# Substitutions in an antibody Fv against a pentatricopeptide repeat protein

The target was a pentatricopeptide repeat-containing protein from lamiids, possibly a single domain of it.

Target sequence: MLGFGTCPDKYTFPYVIKACCGLQSLRLGRLIHGSIRDLGFELDVFVASALIKLYAENGCIDEARRLFDKMPEKDSVMWNVMLNAYAQDGNLVDDVIGLYREMRMTETKPNSISYACILSVCGLE

Starting Fv, with VH and VL each numbered sequentially: VH: QVQLQESGAELMKPGASVKLSCKTSGYTFTDYFMEWLKQRPGHGLEWVGEILAQFGYTKYNEKFKGRATFTADTSSNMAYMQLSSLTTEDSAIYYCARGAEGGYGGMDYWGQGTSVTVSS VL: DIVMTQSPSSLSVSAGEKVTLSCKSSQSSPSEYYQTKSFAWYQQKPGQAPKLLIYGASNRYSGVPDRFTGSGSGTDFTLTISSVQAEDLAVYYCQNKYKHTITFGAGTKLELK

Structure prediction before any mutation:
């Protein structure tokens, strides 16, 4: 029951991070982030997306953005996680549009989820 | 093919408001930022701000915030800038320019400029 | 806000000479990805609107002669004209974007002779 010899890996960390919610979950999420970094998984697209979402949902937009900026590869899911992070704040319209501009410069095209995020904060007012 | 046609010269008195227009053709108007710029004689270029009509997004240079207002009519491919509470320091040539896709490719097409003269 | 400092303010050269125009930004982009992406050079001839020469610090816009070369990163950018021609008489402006705000340099006036 106690102790097993396996460490969490890139497939396990997203589920562990998802379990971390709220202010206490943020503290645990930061500890897990430290472990992810020490184990060399910080730049895995699935792990990073989960961490960005964790930070964004706990009001840590700057930390979410710093991790997003570190990623050498970004897929459409990661772009949309960051777009949604800015869109949920309500005061970050410039950053939503700025991220849209960045996305347009890449091979990753905005999709329906991307446009829904942008329109939620821009198009009606 | 891409063309930006600006409205004609304006003679204004201090305290008035002016509305400048920029008619576009040859591209999908709503897909590109429209940039507005000011150029006074003996001064360089100054960014007034931008509009992205697709999302109703505007951003203003702080120097003009509260006095400049951007609007667009997507049915006629027209962009507008209104500038209120005019002073003689607003006497300048005003340009509309298309921001390249993503906004980071510079301003690739420019209107011919509209002269605004504010005098007592 | 950033300040874009262009030097020299004016320059007088003979046709065929090489010239280098400098533009310095008071701040660099906080992201390594964007340190050059928002940087552009424009040419404005007398009585005309500006024309885009260089975008992304080093990319020539369509139709721009290859004698125009942009370079630089961070805070220091240059425009080089390898062999100045008569039609290059203009004012040259640099542009950068920082925190959603576009800023231009004051310009460098290029004169022949």
């Amino acid at each position: 029951m106690l102790g097993f010899g396996t460490c969490p890996d890139k497939y396990t960390f997203p589920y562990v991070i998802k379990a971390c919610c709220g202010l206490q979950s943020l503290r645990l999420g930061r500890l897990i982030h430290g472990s992810i970094r020490d184990l060399g998984f910080e730049l895995d697209v699935f792990v990073a997306s989960a961490l960005i979402k964790l930070y964004a949902e706990n009001g840590c937009i700057d930390e979410a953005r710093r991790l997003f900026d570190k990623m050498p590869e970004k897929d459409s899911v990661m772009w949309n996680v960051m777009l949604n992070a800015y869109a949920q704040d309500g005061n970050l319209v410039d950053d939503v549009i700025g991220l849209y501009r960045e996305m347009r410069m890449t091979e990753t095209k905005p999709n329906s989820i991307s446009y829904a995020c942008i329109l939620s904060v821009c198009g009606l007012e | 093919q891409v063309q930006l046609q600006e409205s004609g010269a304006e003679l204004m008195k201090p305290g008035a408001s002016v509305k400048l227009s920029c008619k576009t053709s040859g591209y999908t108007f709503t897909d590109y930022f429209m940039e507005w710029l000011k150029q006074r004689p003996g001064h360089g270029l100054e960014w007034v701000g931008e509009i992205l009509a697709q999302f109703g997004y505007t951003k203003y240079n702080e120097k003009f915030k509260g006095r400049a207002t951007f609007t667009a009519d997507t049915s006629s491919n027209m962009a507008y800038m209104q500038l209120s509470s005019l002073t003689t320091e607003d006497s300048a040539i005003y340009y509309c320019a298309r921001g390249a896709e993503g906004g980071y490719g510079g301003m690739d097409y420019w209107g011919q400029g509209t002269s605004v003269t504010v005098s007592s | 806000d950033i300040v874009m400092t262009q030097s020299p303010s004016s320059l007088s050269v003979s046709a065929g000479e090489k010239v280098t125009l400098s533009c310095k930004s008071s701040q660099s982009s906080p992201s390594e990805y964007y340190q050059t992406k928002s940087f552009a050079w424009y040419q404005q001839k007398p009585g005309q609107a500006p024309k885009l020469l260089i975008y992304g610090a080093s990319n020539r816009y369509s139709g721009v002669p290859d004698r125009f070369t942009g370079s630089g990163s961070g805070t220091d950018f240059t425009l080089t004209i390898s062999s100045v021609q008569a039609e290059d008489l203009a004012v040259y402006y640099c542009q950068n974007k920082y925190k959603h705000t576009i800023t231009f340099g004051a310009g460098t006036k290029l004169e022949l002779k």

All structures and binding effects described here were computed predictions, not experimental findings.

1. The first candidate combined VH Glu35Tyr with VL Lys37Tyr/His100Asn. Glu35 had formed a salt bridge with target Arg101, Lys37 had rested against target Met105, and His100 had touched target Asp94 and hydrogen-bonded to Asp95. The variant was predicted to be a far worse binder than the starting design. It could not be placed reliably on the target, and the lost charge pair was only one possible cause.

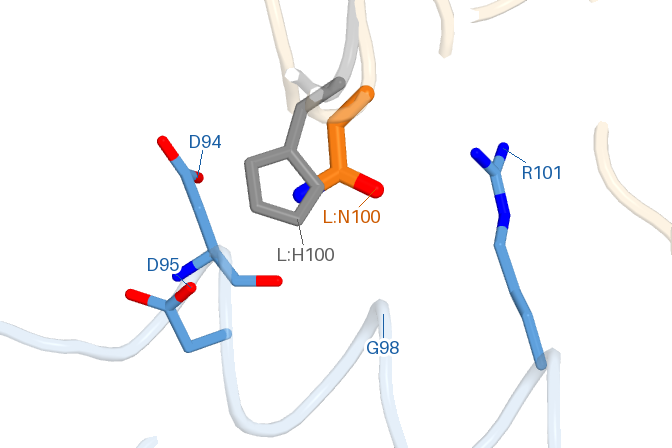
VL His100Asn overlaid on the earlier pose near target Asp94 and Asp95, with the old side chain gray, the new one orange and target residues blue. Dashes in these pictures mark polar contacts in a single prediction; the discussion ignores those that don't recur across predictions.

2. VH Phe55Trp enlarged a ring that sat among target Tyr100, Tyr115, Ile118, Leu119 and Cys122. The modelled interface was much less stable, with no dependable binding geometry. This substitution came alone, suggesting that the hydrophobic pocket fitted phenylalanine too closely to accept the bulkier indole.

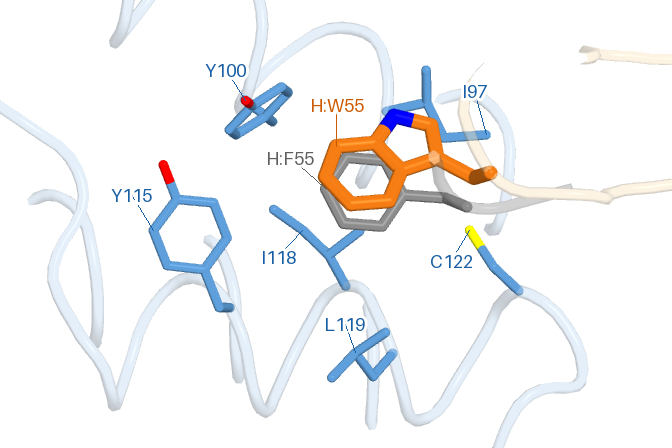
VH Phe55Trp among target Tyr100, Tyr115, Ile118, Leu119 and Cys122.

3. VH Phe33Leu/Gln54Ser/Glu101Asp shrank three side chains. Phe33 had lain against target Ile97 and Arg101, Gln54 had hydrogen-bonded to target Tyr100, and Glu101 had paired with target Arg104. The result was far weaker predicted binding and an uncertain pose. The shorter replacements may have fallen short of their partners.

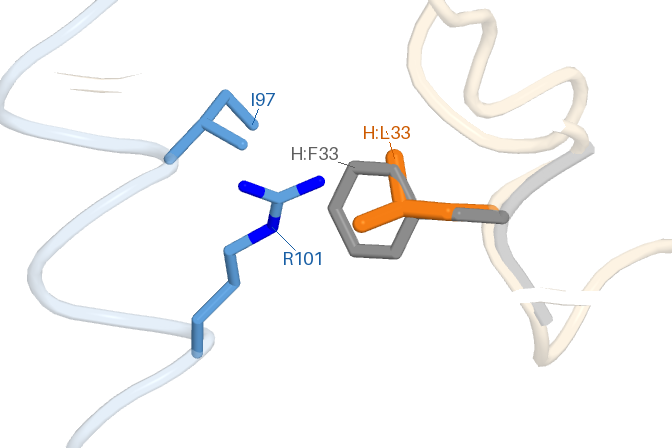
VH Phe33Leu overlaid on the earlier pose beside target Ile97 and Arg101.

4. VL Tyr33Phe/His100Phe changed a tyrosine with no consistent target contact and the histidine beside target Asp94 and Asp95. Predicted affinity came out ahead, and this candidate became the working design. VL Phe33 now met target Glu102 and Met105, while Phe100 stayed against both aspartates without the hydrogen bond. Better packing may have outweighed that loss, though neither substitution could be credited alone.

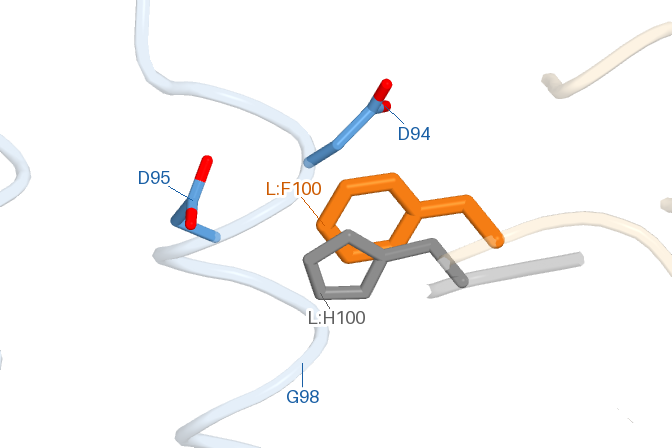
VL His100Phe beside target Asp94, Asp95 and Gly98.

5. VH Gly105Thr/Gly106Thr and VL Pro30Tyr replaced residues that had no persistent contact with the target. Modelled binding improved, and all three were carried forward. Only Thr105 reached the target, settling against Arg101, which also paired with VH Glu35 in this model. Meanwhile, VH Gln54 lost its hydrogen bond, VH Glu101 its salt bridge and VH Tyr104 its contact with that arginine. The threonines may have helped by stiffening the glycine-rich CDR-H3 loop.

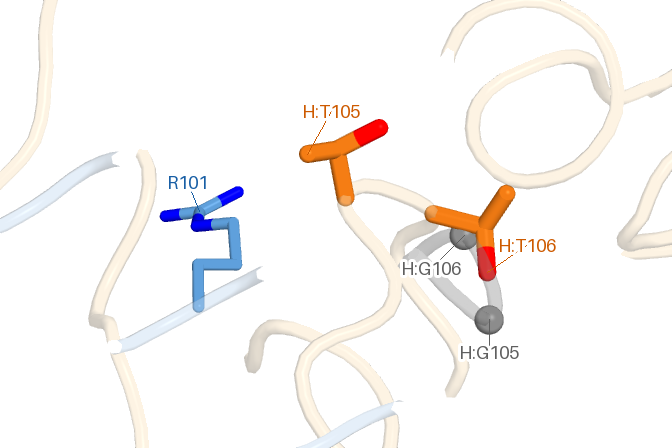
VH Gly105Thr/Gly106Thr near target Arg101, with the old binder overlaid on the new pose.

6. In VH Tyr57Lys/Gly103Tyr, the original tyrosine had covered target Val93, Asp94 and Ile97 and hydrogen-bonded to the aspartate. The glycine had only grazed target Arg101, Arg104 and Met105. This candidate was a far worse predicted binder than the working design, with no trustworthy pose. Lysine could in principle pair with aspartate, but probably could not replace the ring's broad surface. The added bulk at VH 103 may also have crowded the loop.

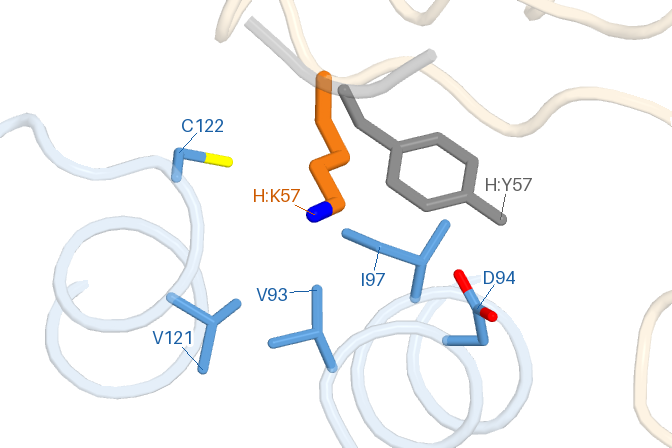
VH Tyr57Lys near target Val93, Asp94 and Ile97.

7. VH Phe33Gln/Gly102Phe altered the ring over target Ile97 and Arg101, along with a glycine whose backbone hydrogen-bonded to that of target Met105. The predicted interface was far less stable, and its arrangement was unresolved. Glutamine likely offered a poor partner for isoleucine, and phenylalanine may have disturbed the close backbone approach.

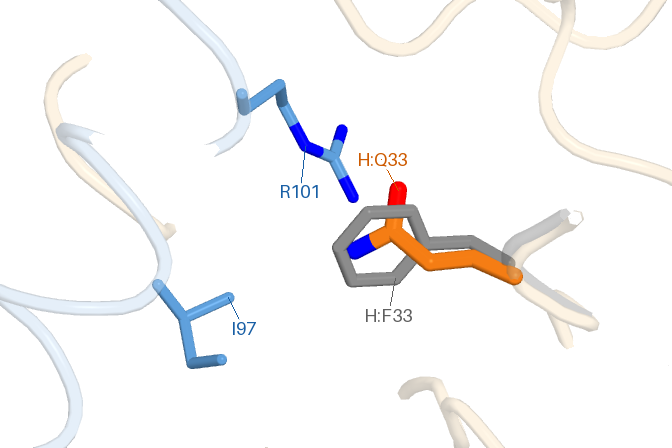
VH Phe33Gln overlaid on the earlier pose near target Ile97 and Arg101.

8. VH Gly102Gln and VL Phe100Leu changed the same glycine and the ring against target Asp94 and Asp95. They produced much weaker computed binding, without a convincing fit. Either the loop needed glycine's flexibility or leucine packed less well than a flat ring, and both could have applied.

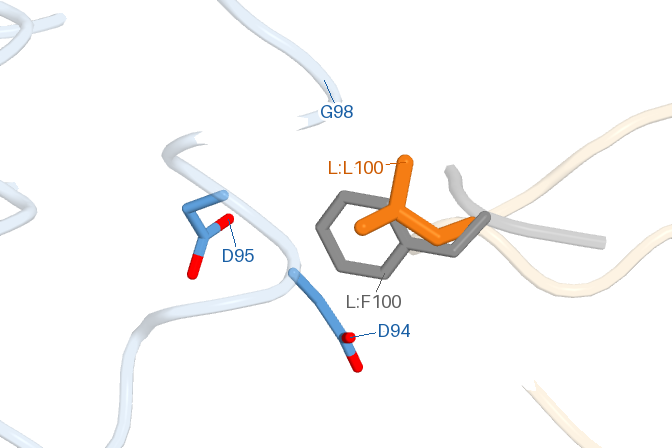
VL Phe100Leu near target Asp94, Asp95 and Gly98.

9. VH Gly103Leu came with VL Tyr30Phe/Lys97Ser. Gly103 had skimmed the target, Tyr30 had made no lasting contact, and Lys97 had placed a positive charge near target Arg101. Predicted affinity came out behind the working design. None of the new residues held a target contact, although VH Tyr104 returned to Arg101. Removing a like charge would normally help, and the contacts did not explain the decline.

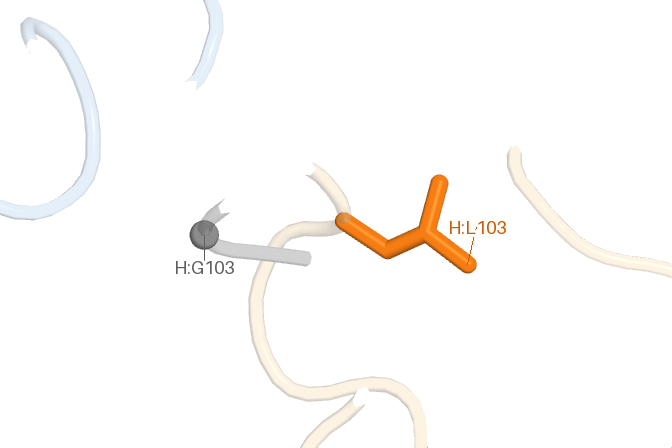
VH Gly103Leu, with the old binder overlaid on the new pose and no target residue close enough to draw.

10. VH Phe33Trp/Glu50His/Tyr57Gln replaced both rings flanking target Ile97 and a glutamate that formed a salt bridge with target Arg101. Predicted binding was greatly weakened, and no clear pose emerged. Histidine could not supply the negative charge, and changing both rings probably disrupted the packing as well.

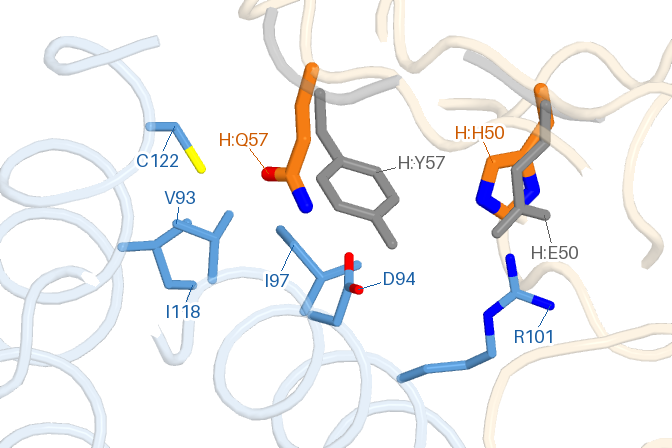
VH Glu50His/Tyr57Gln overlaid on the earlier pose near target Val93, Asp94, Ile97 and Arg101.

11. VH Tyr57Thr and VL Tyr34Trp/Phe100Val changed three aromatics. Tyr57 had touched target Val93, Asp94 and Ile97, Tyr34 had met target Glu102, and Phe100 had faced target Asp94 and Asp95. The variant was expected to be a far worse binder, and its placement was doubtful. The small branched side chains may have left gaps, while tryptophan may have needed more room.

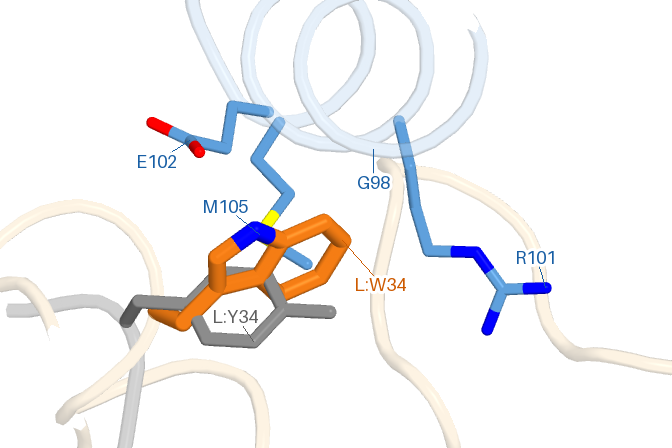
VL Tyr34Trp overlaid on the earlier pose near target Arg101, Glu102 and Met105.

12. VH Phe33Arg/Glu50Asp/Gly103Val altered three residues around target Arg101: the ring against it, its salt-bridge partner and the glycine brushing it. The computed interface was much less stable and had no reliable geometry. Plausibly, the new arginine repelled the target's, while the shorter aspartate struggled to reach it.

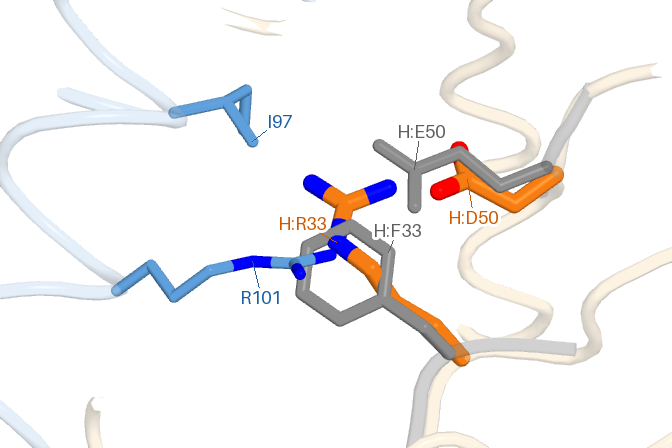
VH Phe33Arg/Glu50Asp overlaid on the earlier pose near target Ile97 and Arg101.

13. VL Lys97Phe, on its own, replaced the positive side chain near target Arg101. It produced tighter predicted binding and joined the working design. The ring made only glancing contact with the arginine, and the VH Glu35 salt bridge disappeared. Relief of charge repulsion was a likely reason. Serine had also removed that charge in candidate 9, where the accompanying substitutions may have masked any benefit.

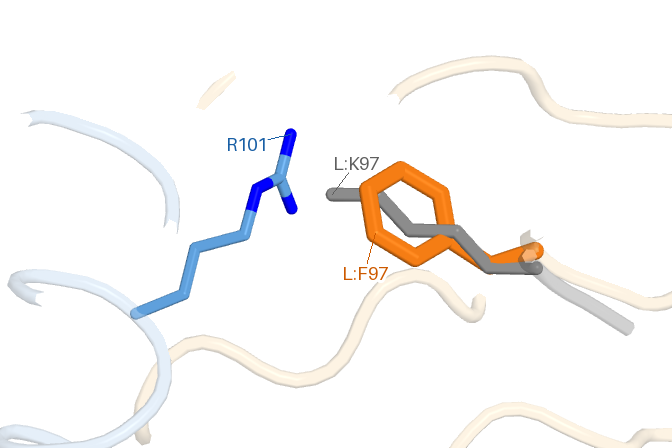
VL Lys97Phe beside target Arg101.

14. VH Phe33Leu and VL Phe33Leu trimmed a ring on each chain. The VH ring had contacted target Ile97 and Arg101, and the VL ring target Glu102, Met105 and Thr106. Predicted affinity fell far behind. The VH leucine lost Ile97 and the VL leucine lost Thr106. VH Tyr104 also left target Met105, although VH Tyr57 gained packing against target Asp94. Thinner hydrophobic coverage was a plausible cause.

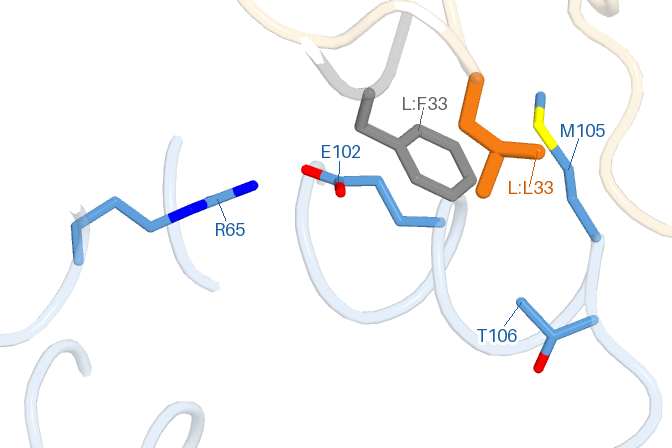
VL Phe33Leu near target Glu102, Met105 and Thr106.

15. VH Phe33Val and VL Phe33Tyr changed the same two rings. Modelled binding was weakened. Valine lost target Ile97 and scarcely reached Arg101, while tyrosine kept target Glu102 and Thr106 but not Met105. VH Thr105 also lost the arginine. A restored VH Glu35 salt bridge and added packing of VH Tyr57 on target Asp94 apparently did not compensate.

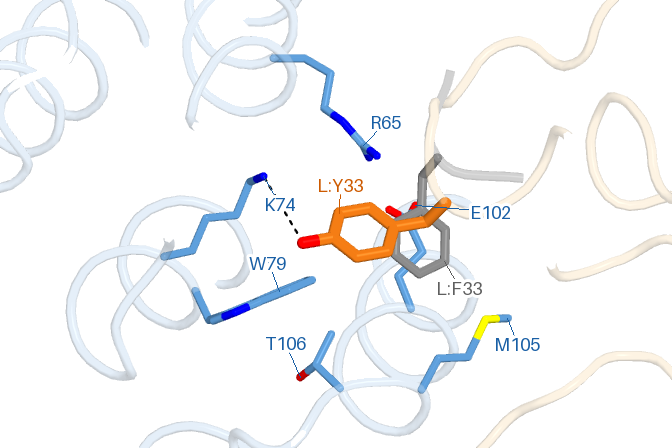
VL Phe33Tyr near target Glu102, Met105 and Thr106.

16. VL Phe33Thr alone removed the ring against target Glu102, Met105 and Thr106. The variant was predicted to bind about as well as the working design, which stayed unchanged. Threonine made no sustained target contact, but VL Tyr30 gained a hydrogen bond to Glu102, perhaps offsetting the loss. This tolerance pointed to VH Phe33 as the likelier source of the declines in candidates 14 and 15.

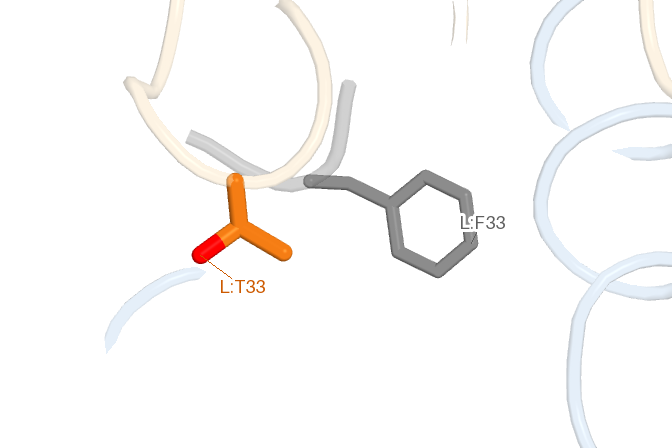
VL Phe33Thr, with the old binder overlaid on the new pose and no target residue close enough to draw.

The best design was candidate 13, carrying VH Gly105Thr/Gly106Thr and VL Pro30Tyr/Tyr33Phe/Lys97Phe/His100Phe. It was predicted to bind far better than the starting Fv, with moderate confidence in the modelled interface.

Final sequence: VH: QVQLQESGAELMKPGASVKLSCKTSGYTFTDYFMEWLKQRPGHGLEWVGEILAQFGYTKYNEKFKGRATFTADTSSNMAYMQLSSLTTEDSAIYYCARGAEGGYTTMDYWGQGTSVTVSS VL: DIVMTQSPSSLSVSAGEKVTLSCKSSQSSYSEFYQTKSFAWYQQKPGQAPKLLIYGASNRYSGVPDRFTGSGSGTDFTLTISSVQAEDLAVYYCQNFYKFTITFGAGTKLELK

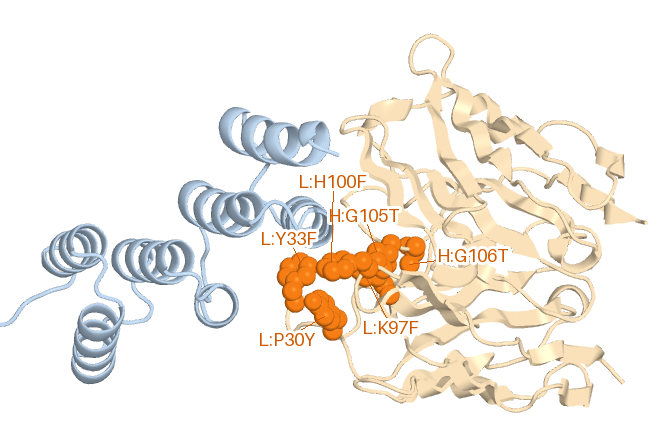
The final complex, with the target pale blue, the binder pale orange and side chains that differ from the start shown as orange spheres.

Overall, the predictions favored well-fitted aromatic rings on this largely helical surface. VH Phe55 filled the pocket between target Tyr100, Tyr115, Ile118, Leu119 and Cys122, where tryptophan fared badly. VH Phe33 and Tyr57 covered target Ile97, VL Phe100 lay against target Asp94 and Asp95, and VH Tyr104 and VL Tyr34 met target Met105. VL 33 was more forgiving, accepting threonine.

The models also favored complementary charge, with VH Glu50 on target Arg101 and VH Lys59 on target Asp94. Near the arginine, they preferred phenylalanine to lysine at VL 97, and the best design packed VH Thr105 against it.

The changes to avoid, by these predictions, were positive charge beside target Arg101, replacing VH Phe33, Glu50 or Tyr57, shrinking VL Phe100, and adding side chains at VH Gly102 or Gly103. Most of these cautions came from combined substitutions, so they were less certain than the preferences for phenylalanine at VH 55 and VL 97.